# Reshaping a minibinder against a VWA domain-containing protein

The target is a VWA domain-containing protein from Pseudomonadota, possibly just one domain of it.

Target sequence: MGHLIFALDATASRQPTWDRASHIQAEMFTETAALGGLAIQMCYFRGFAEFHAAPWLTDGRELVRRMTAVTCLSGTTQIVRVLRHAVAEAAKTRINALVYVGDAMEENAETLAELAGQLGLLGVPAFVFQEGDEPVARRAFQQIARLTNGAYVSFDSASAKALRDLLKAVAIYAAGGRAALVDYARHAGGEVLRLTQQLRQQP

Starting binder: HDEDDEENEEENEATLRALLEEFIRLVEEDDADVDDLMRRIKRLVERASRQGDNTAAVQAMILLILVHFYQAEMQAQ

Co-folded model of the target and the binder:
């Protein structure tokens, strides 16, 4: 069973992106059955001290329901709690990836780097999506990605498409495993997908 | 430099296409040896990000995450 932690900054600055990205087309979910060995835990923080971690889910409908129920609340970043939580979960079971989405960093950079180093030693890559490119957050997020052997990207605040595409890919994999994911990649549009269809299609 | 941006975007799209094709082949062959593919996708994420090609960077990041899911699934077998 693969384990993914999907962690979100749900402070008020994130509400517009979150509202646009939380819509996931219902046709992406055709079954609620367990899906090829992936469990997903959603985490989020908001306000000044509110941190939530959902149970491990293997049901894409329940994952979407929980994601769409999150509302934002004004506060400060709690990225230290996200990283500490990931380290704690990694002590209980193998964590294959942490995905983090946020826009700001208001915490001690050395503390974040220490925890990211612990995650890296535990073999947990962090894939960090920064909304915007604020330099302090960018440097901290790039360091987290580097220390965990993950990766970092930025995206603009008007482009909820990137977050929606991530949620779609996660939901599709949760729903139908790698076969469903390959099918989605083939049908998602673009020249690459047409070339893939020409080469071979697997049942 | 608009012309340089267009060339970078075309090159990044072509690279992403090739990496996606390789991933599909590995999945079809049940080949769990994805370390080289992940390194190459990660390099594309970094390159596209440096060039300001955020579309390619995000798409490559999504592919990288999907390859990690595949690796986790294969290791659980």
């Amino acid at each position: 069973m693969g384990h993914l932690i999907f962690a979100l900054d749900a402070t008020a600055s994130r509400q517009p992106t979150w509202d646009r990205a939380s819509h996931i087309q219902a046709e992406m979910f055709t079954e609620t059955a367990a899906l090829g060995g992936l469990a997903i835990q959603m985490c989020y923080f908001r306000g000044f001290a509110e941190f939530h971690a959902a149970p491990w889910l293997t049901d894409g409908r329940e994952l979407v329901r929980r994601m769409t129920a999150v509302t934002c609340l004004s506060g400060t970043t709690q990225i230290v709690r996200v990283l500490r939580h990931a380290v704690a979960e990694a002590a209980k079971t193998r964590i294959n990836a942490l995905v983090y989405v946020g826009d700001a960093m208001e915490e001690n950079a050395e503390t974040l780097a220490e925890l990211a180093g612990q995650l890296g030693l535990l073999g947990v890559p962090a894939f960090v999506f920064q909304e915007g490119d604020e330099p302090v957050a960018r440097r901290a997020f790039q360091q987290i990605a580097r220390l965990t052997n993950g990766a970092y990207v930025s995206f603009d605040s008007a482009s909820a498409k990137a977050l929606r595409d991530l949620l779609k890919a996660v939901a599709i994999y949760a729903a139908g495993g790698r076969a469903a994911l390959v099918d989605y990649a083939r049908h998602a549009g673009g020249e690459v997908l047409r070339l893939t269809q020409q080469l071979r299609q697997q049942p | 430099h608009d012309e340089d941006d267009e060339e970078n975007e075309e090159e990044n799209e072509a690279t992403l296409r090739a990496l996606l094709e390789e991933f599909i082949r590995l999945v079809e062959e049940d080949d769990a040896d994805v370390d080289d593919l992940m390194r190459r996708i990660k390099r594309l994420v970094e390159r596209a990000s440096r060039q300001g090609d955020n579309t390619a960077a995000v798409q490559a990041m999504i592919l990288l995450i999907l390859v990690h899911f595949y690796q986790a699934e294969m290791q659980a077998q």

Every structure and outcome here is a computed prediction, not a measurement.

## 1. Positions 20, 21, 28 and 64

With p.Leu20Pro, p.Glu21Asp, p.Glu28Ala and p.Leu64Ile, does the binder attach better than the starting design, our reference? No, it is predicted to attach far less well. In binder helix 1, Ala28 cannot keep glutamate's salt bridge to target Arg186, and Pro20 may distort the backbone. The pose shifts, and binder Asp30 and Glu73 lose their salt bridges to target Arg178.

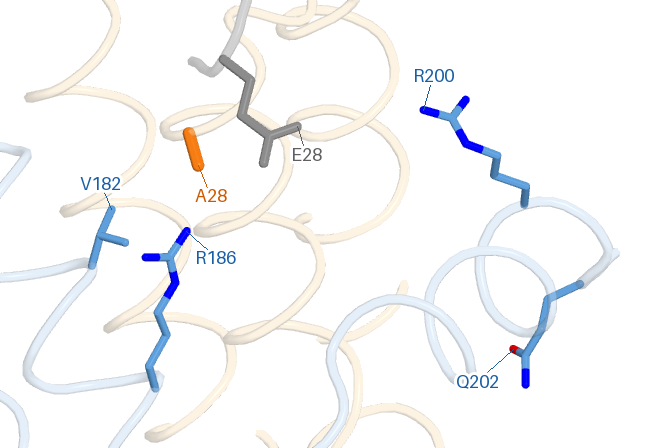
p.Glu28Ala near target Val182 and Arg186, with the old side chain gray, the new one orange and target residues blue. Throughout, dashed lines are the polar contacts of just the one model drawn; the discussion ignores those that don't recur across predictions.

## 2. Positions 45, 64, 66 and 70

What's the verdict on p.Val45Ile, p.Leu64Val, p.Leu66Lys and p.Tyr70Leu? Strongly unfavourable in the prediction, with no dependable placement of the binder. In the reference, Leu64, Leu66 and Tyr70 of helix 3 rest against target Phe127, Leu181 and Arg178, respectively. Putting charged lysine into a greasy contact is one plausible cause.

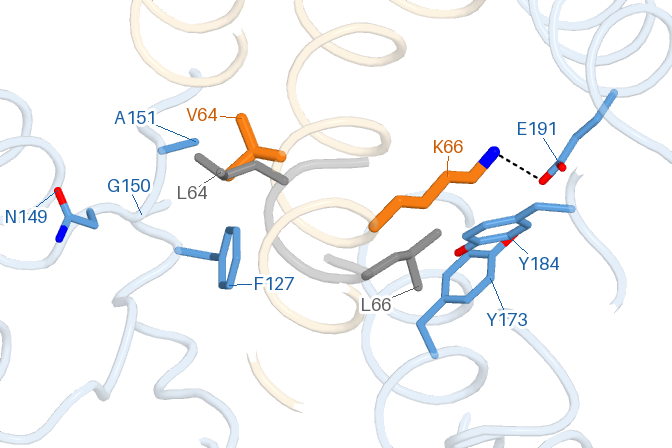
p.Leu66Lys and p.Leu64Val, with target Phe127, Tyr173 and Tyr184.

## 3. Positions 28, 42, 66 and 73

Does the variant with p.Glu28Asp, p.Lys42Glu, p.Leu66Ala and p.Glu73Gln bind less well than the reference? Yes, far less well, by prediction. The binder's shorter Asp28 misses target Arg186, its Glu42 in helix 2 drops lysine's hydrogen bonds to target Asn149 and Gly150, and its Ala66 only grazes target Leu181. Binder Gln73 still hydrogen-bonds to target Tyr173 but has no charge to pair with Arg178.

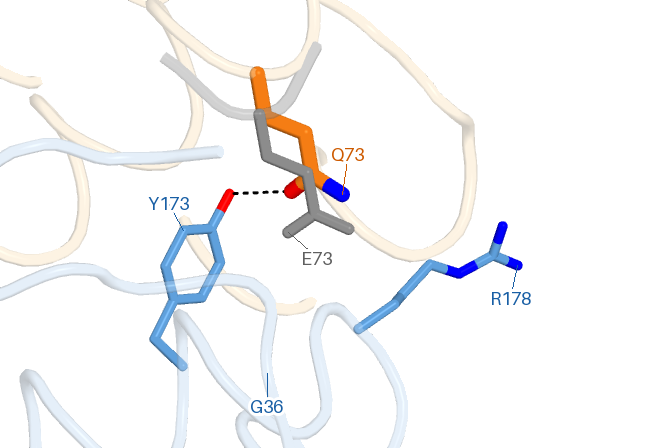
p.Glu73Gln beside target Tyr173 and Arg178.

## 4. Positions 28 and 66

Do p.Glu28Thr and p.Leu66Ile impair binding? Yes, predicted binding is impaired. Binder Ile66 preserves the contact with target Leu181, but neutral Thr28 merely brushes target Arg186. Binder Glu73 also loses its salt bridge to target Arg178, so weakened charge pairing may outweigh a new contact between binder Leu20 and target Ala185.

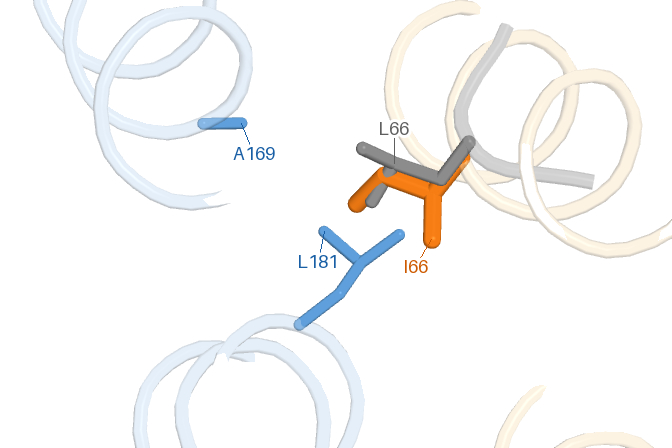
p.Leu66Ile beside target Ala169 and Leu181.

## 5. Positions 21, 28, 69 and 73

Suppose we swap in p.Glu21Tyr, p.Glu28Asp, p.Phe69Leu and p.Glu73Met. Is that an upgrade? No, a large predicted downgrade. Binder Tyr21 gains packing against target Thr196 and Arg200, but Asp28 and Met73 hold no lasting contacts. Binder Leu69, in helix 3, leaves the hydrophobic patch of target Leu4, Leu38, Val170 and Tyr173 that phenylalanine covers. Whether leucine or its companions cause this, the variant cannot tell us.

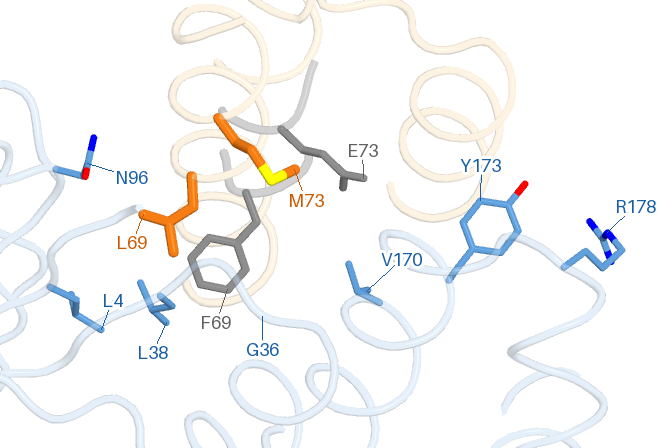
p.Phe69Leu and p.Glu73Met, with target Leu4, Leu38, Tyr173 and Arg178.

## 6. Positions 13, 24, 28 and 73

Does the binder attach better after p.Glu13Asn, p.Ile24Tyr, p.Glu28Gln and p.Glu73Arg? No, the modelled attachment is weaker. Along binder helix 1, Asn13, Tyr24 and Gln28 settle against target Thr196, Ala185 and Val182, respectively. Yet the salt bridges to target Arg186 and Arg178 from positions 28 and 73 disappear, and binder Arg73 probably suits that positive neighbourhood poorly.

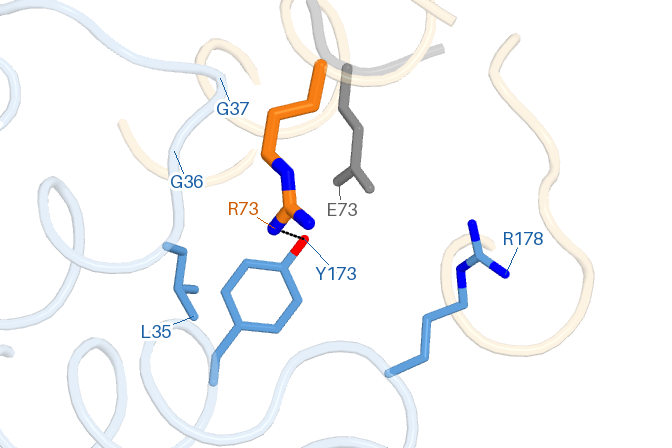
p.Glu73Arg near target Leu35, Tyr173 and Arg178.

## 7. Positions 24 and 28

How should we judge p.Ile24Trp with p.Glu28Pro? Unfavourable, with weaker predicted binding. Binder Trp24 leans on target Val182, which isoleucine hardly reaches, but Pro28 gives up the salt bridge to target Arg186 and may strain helix 1. Every variant replacing Glu28 has lost ground, though none changes it alone.

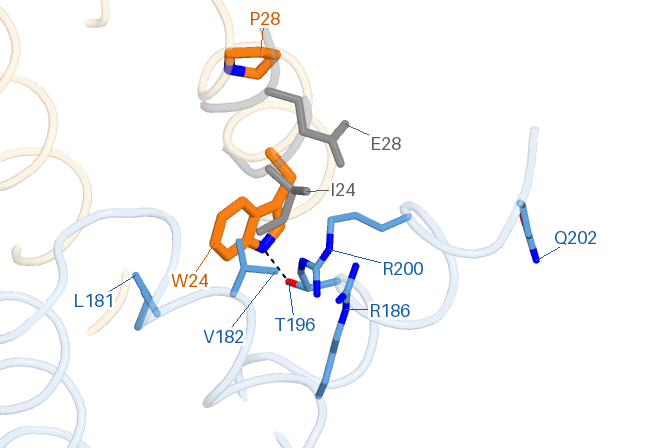
p.Ile24Trp and p.Glu28Pro near target Val182 and Arg186.

## 8. Positions 30 and 70

Does the p.Asp30Tyr and p.Tyr70Glu variant bind less well than the reference? Yes, its computed binding is much weaker. The salt bridge to target Arg178 moves from binder loop position 30 to Glu70 in helix 3, while Tyr30 lies against the arginine. The contacts look like an even trade and do not explain the drop.

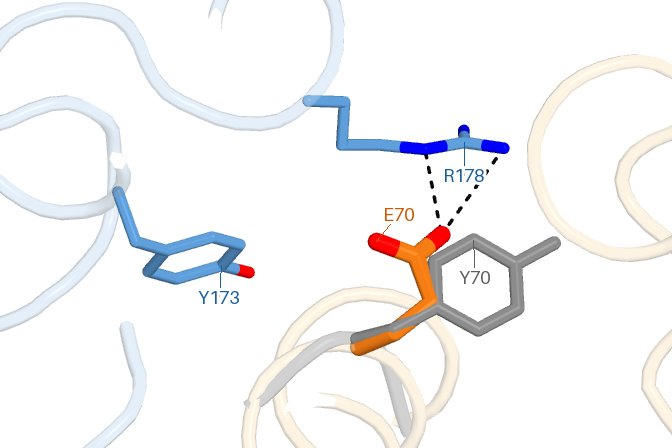
p.Tyr70Glu beside target Tyr173 and Arg178.

## 9. Positions 17, 57, 72 and 73

Is binding impaired by p.Arg17Trp, p.Ala57Phe, p.Ala72Tyr and p.Glu73Tyr? Yes, severely in the prediction, which finds no reliable arrangement. In the reference's helix 3, Ala57 skims target Val153 and Ala72 sits against target Asn96. Aromatic rings may crowd these spots, and binder Tyr73 lacks the charge for pairing with target Arg178.

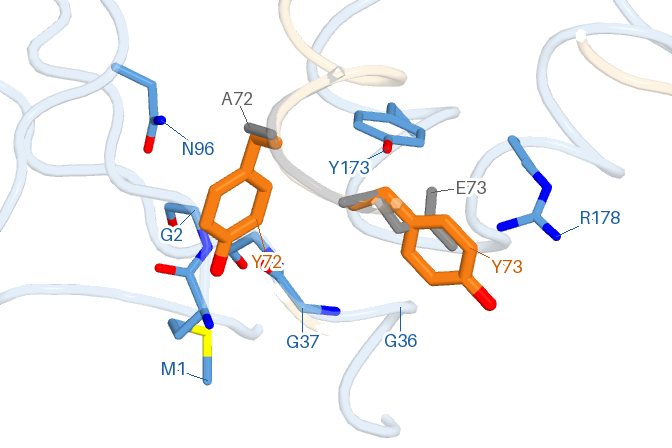
p.Glu73Tyr and p.Ala72Tyr, laid onto the reference pose, near target Asn96, Tyr173 and Arg178.

## 10. Positions 20 and 69

Would p.Leu20Ile with p.Phe69Leu be an upgrade? Yes, a predicted upgrade, and this variant becomes the reference. Binder Ile20, like leucine before it, only grazes target Ala185. Binder Leu69 keeps the packing against target Leu38 and Tyr173 and the backbone hydrogen bond to Tyr173, but loses Leu4 and Val170. These contacts do not explain the gain, though Leu69 evidently can fit here, unlike in variant 5.

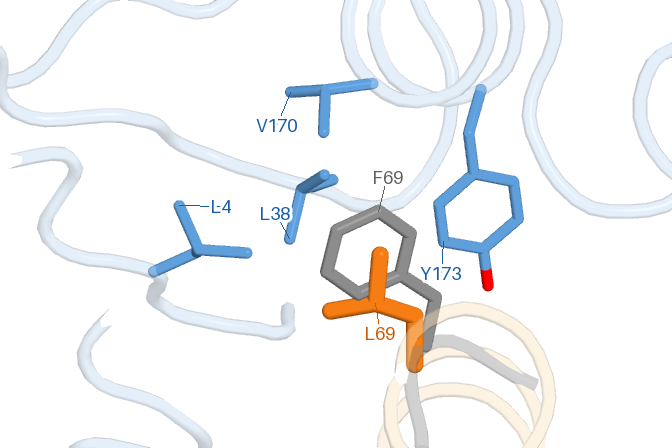
p.Phe69Leu among target Leu4, Leu38, Val170 and Tyr173.

## 11. Positions 9, 17, 27 and 57

Do p.Glu9Met, p.Arg17Leu, p.Val27Ile and p.Ala57Leu make the binder attach better? No, predicted attachment is far worse, without a trustworthy pose. In the reference, Val27 of helix 1 fits against target Arg178 and Val182, and Ala57 lies near target Val153. Extra bulk at either could interfere, but the cause remains open.

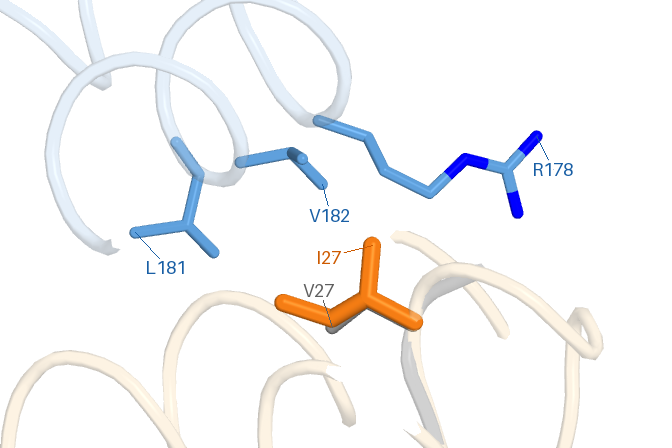
p.Val27Ile, laid onto the reference pose, near target Arg178, Leu181 and Val182.

## 12. Positions 65 and 73

What's the verdict on p.Ile65Val and p.Glu73Asp? Unfavourable: computed binding weakens. Binder Asp73 retains the hydrogen bond to target Tyr173 and the salt bridge to Arg178. Binder Val65, in helix 3, still meets target Phe127 but no longer reaches Phe129, making lost hydrophobic packing the likelier explanation.

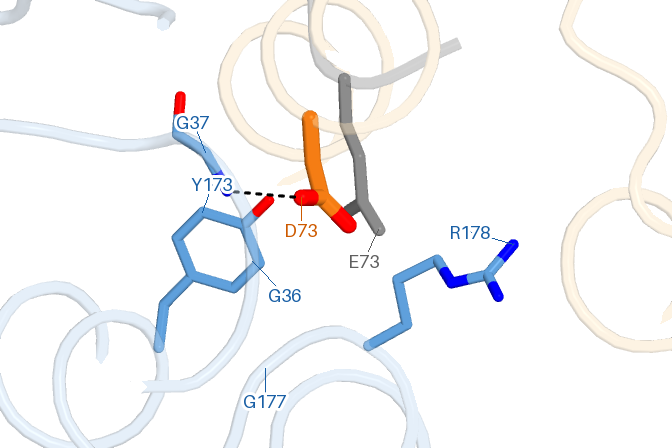
p.Glu73Asp beside target Tyr173 and Arg178.

## 13. Positions 57 and 65

Does the p.Ala57Thr and p.Ile65Tyr variant bind less well? Yes, far less well in the model, which cannot place it with confidence. The binder's large, polar-tipped Tyr65 may not fit where isoleucine meets target Phe127 and Phe129. However, every variant enlarging binder Ala57 has lacked a reliable pose, so threonine is also a suspect.

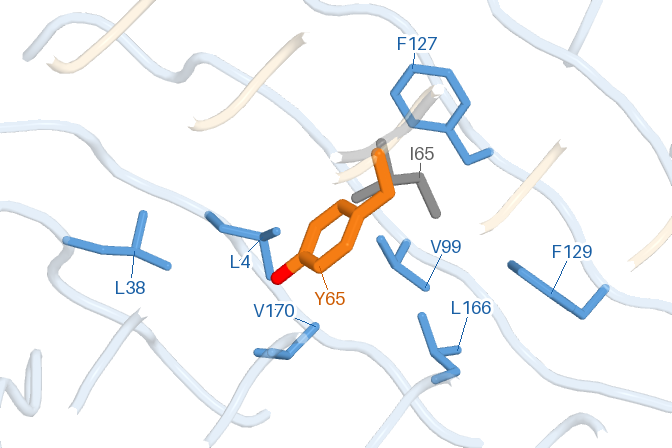
p.Ile65Tyr, laid onto the reference pose, near target Phe127, Phe129 and Leu166.

## 14. Positions 2, 13, 17 and 54

Do p.Asp2Thr, p.Glu13Ala, p.Arg17Leu and p.Asn54Lys impair binding? No, they improve predicted binding, giving a new reference. Binder Leu17 keeps arginine's contact with target Leu193 and adds Gly189, while binder Ile20 now nestles against target Ala188 and Gly189. In helix 3, Lys54 forms a salt bridge with target Asp156.

Binder Thr2 makes no lasting contact, and Ala13 surrenders a hydrogen bond to target Thr196 and a salt bridge to Arg200. Closer packing and the new charge pair may outweigh that loss. No swap earns sole credit, and Leu17 also appears in the much weaker variant 11.

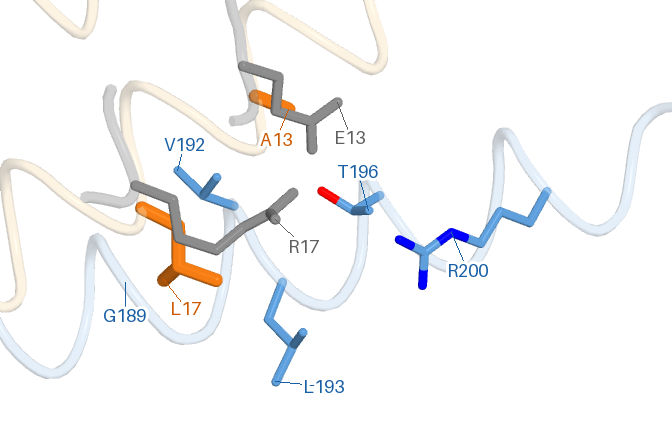
p.Arg17Leu and p.Glu13Ala along target Gly189, Leu193, Thr196 and Arg200.

## 15. Positions 9, 10, 58 and 74

Suppose we introduce p.Glu9Leu, p.Glu10Lys, p.Val58Gln and p.Met74Arg. Is that an upgrade? No, a predicted downgrade. Binder Leu9 and Lys10 contact target Leu199, but Glu10's salt bridge to target Arg200 is gone. In helix 3, Gln58 trades valine's packing against target Val153 for a hydrogen bond to the Ser154 backbone. Binder Arg74 comes close to target Arg178, probably adding repulsion.

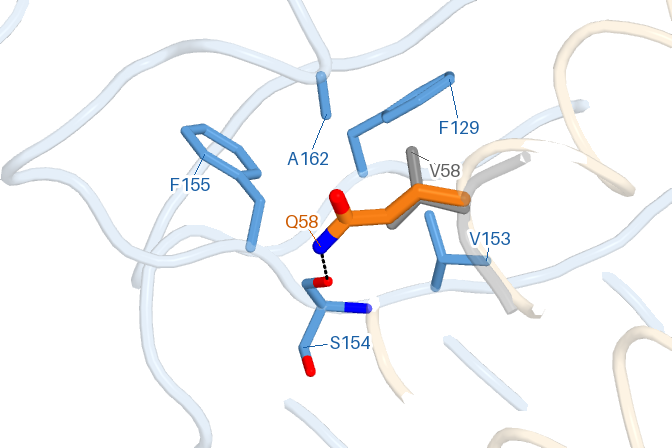
p.Val58Gln near target Val153, Ser154 and Ala162.

## What the predictions favor

The best design is variant 14, which carries p.Asp2Thr, p.Glu13Ala, p.Arg17Leu, p.Leu20Ile, p.Asn54Lys and p.Phe69Leu. It has a confidently modelled interface and better predicted binding than the start.

Final binder: HTEDDEENEEENAATLLALIEEFIRLVEEDDADVDDLMRRIKRLVERASRQGDKTAAVQAMILLILVHLYQAEMQAQ

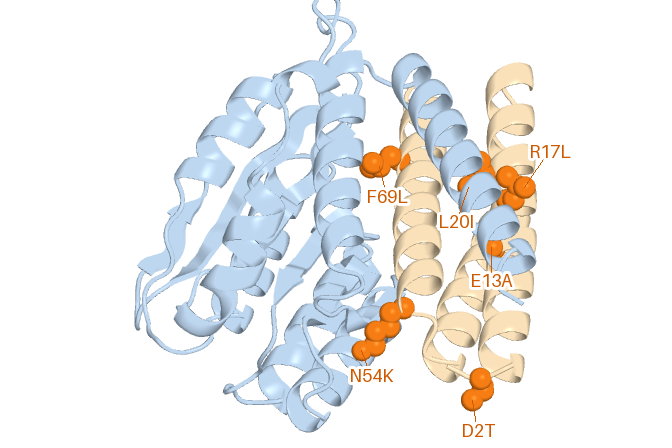
The final complex, with the target pale blue, the binder pale orange and side chains that differ from the start as orange spheres.

So what does this target want? Because the swaps come in groups, each preference is an inference. The predictions favor hydrophobic side chains along binder helix 3: Val58 against target Val153, Met61 and Ile65 against Phe127 and Phe129, Leu64 against Phe127, Leu66 against Leu181, and Leu69 against Leu38 and Tyr173. On binder helix 1, aliphatic Leu17, Ile20 and Val27 suit the target helix running from Arg178 to Leu193.

Around that core, they favor complementary charges: binder Glu10, Glu28 and Asp30 facing target Arg200, Arg186 and Arg178, respectively, and binder Lys54 facing target Asp156. Binder Lys42 and Glu73 add hydrogen bonds to target Asn149 and Tyr173.

In the binder, they argue against replacing Glu28, enlarging Ala57, shrinking Ile65 or making it aromatic, putting proline into helix 1, and bringing positive charge near target Arg178.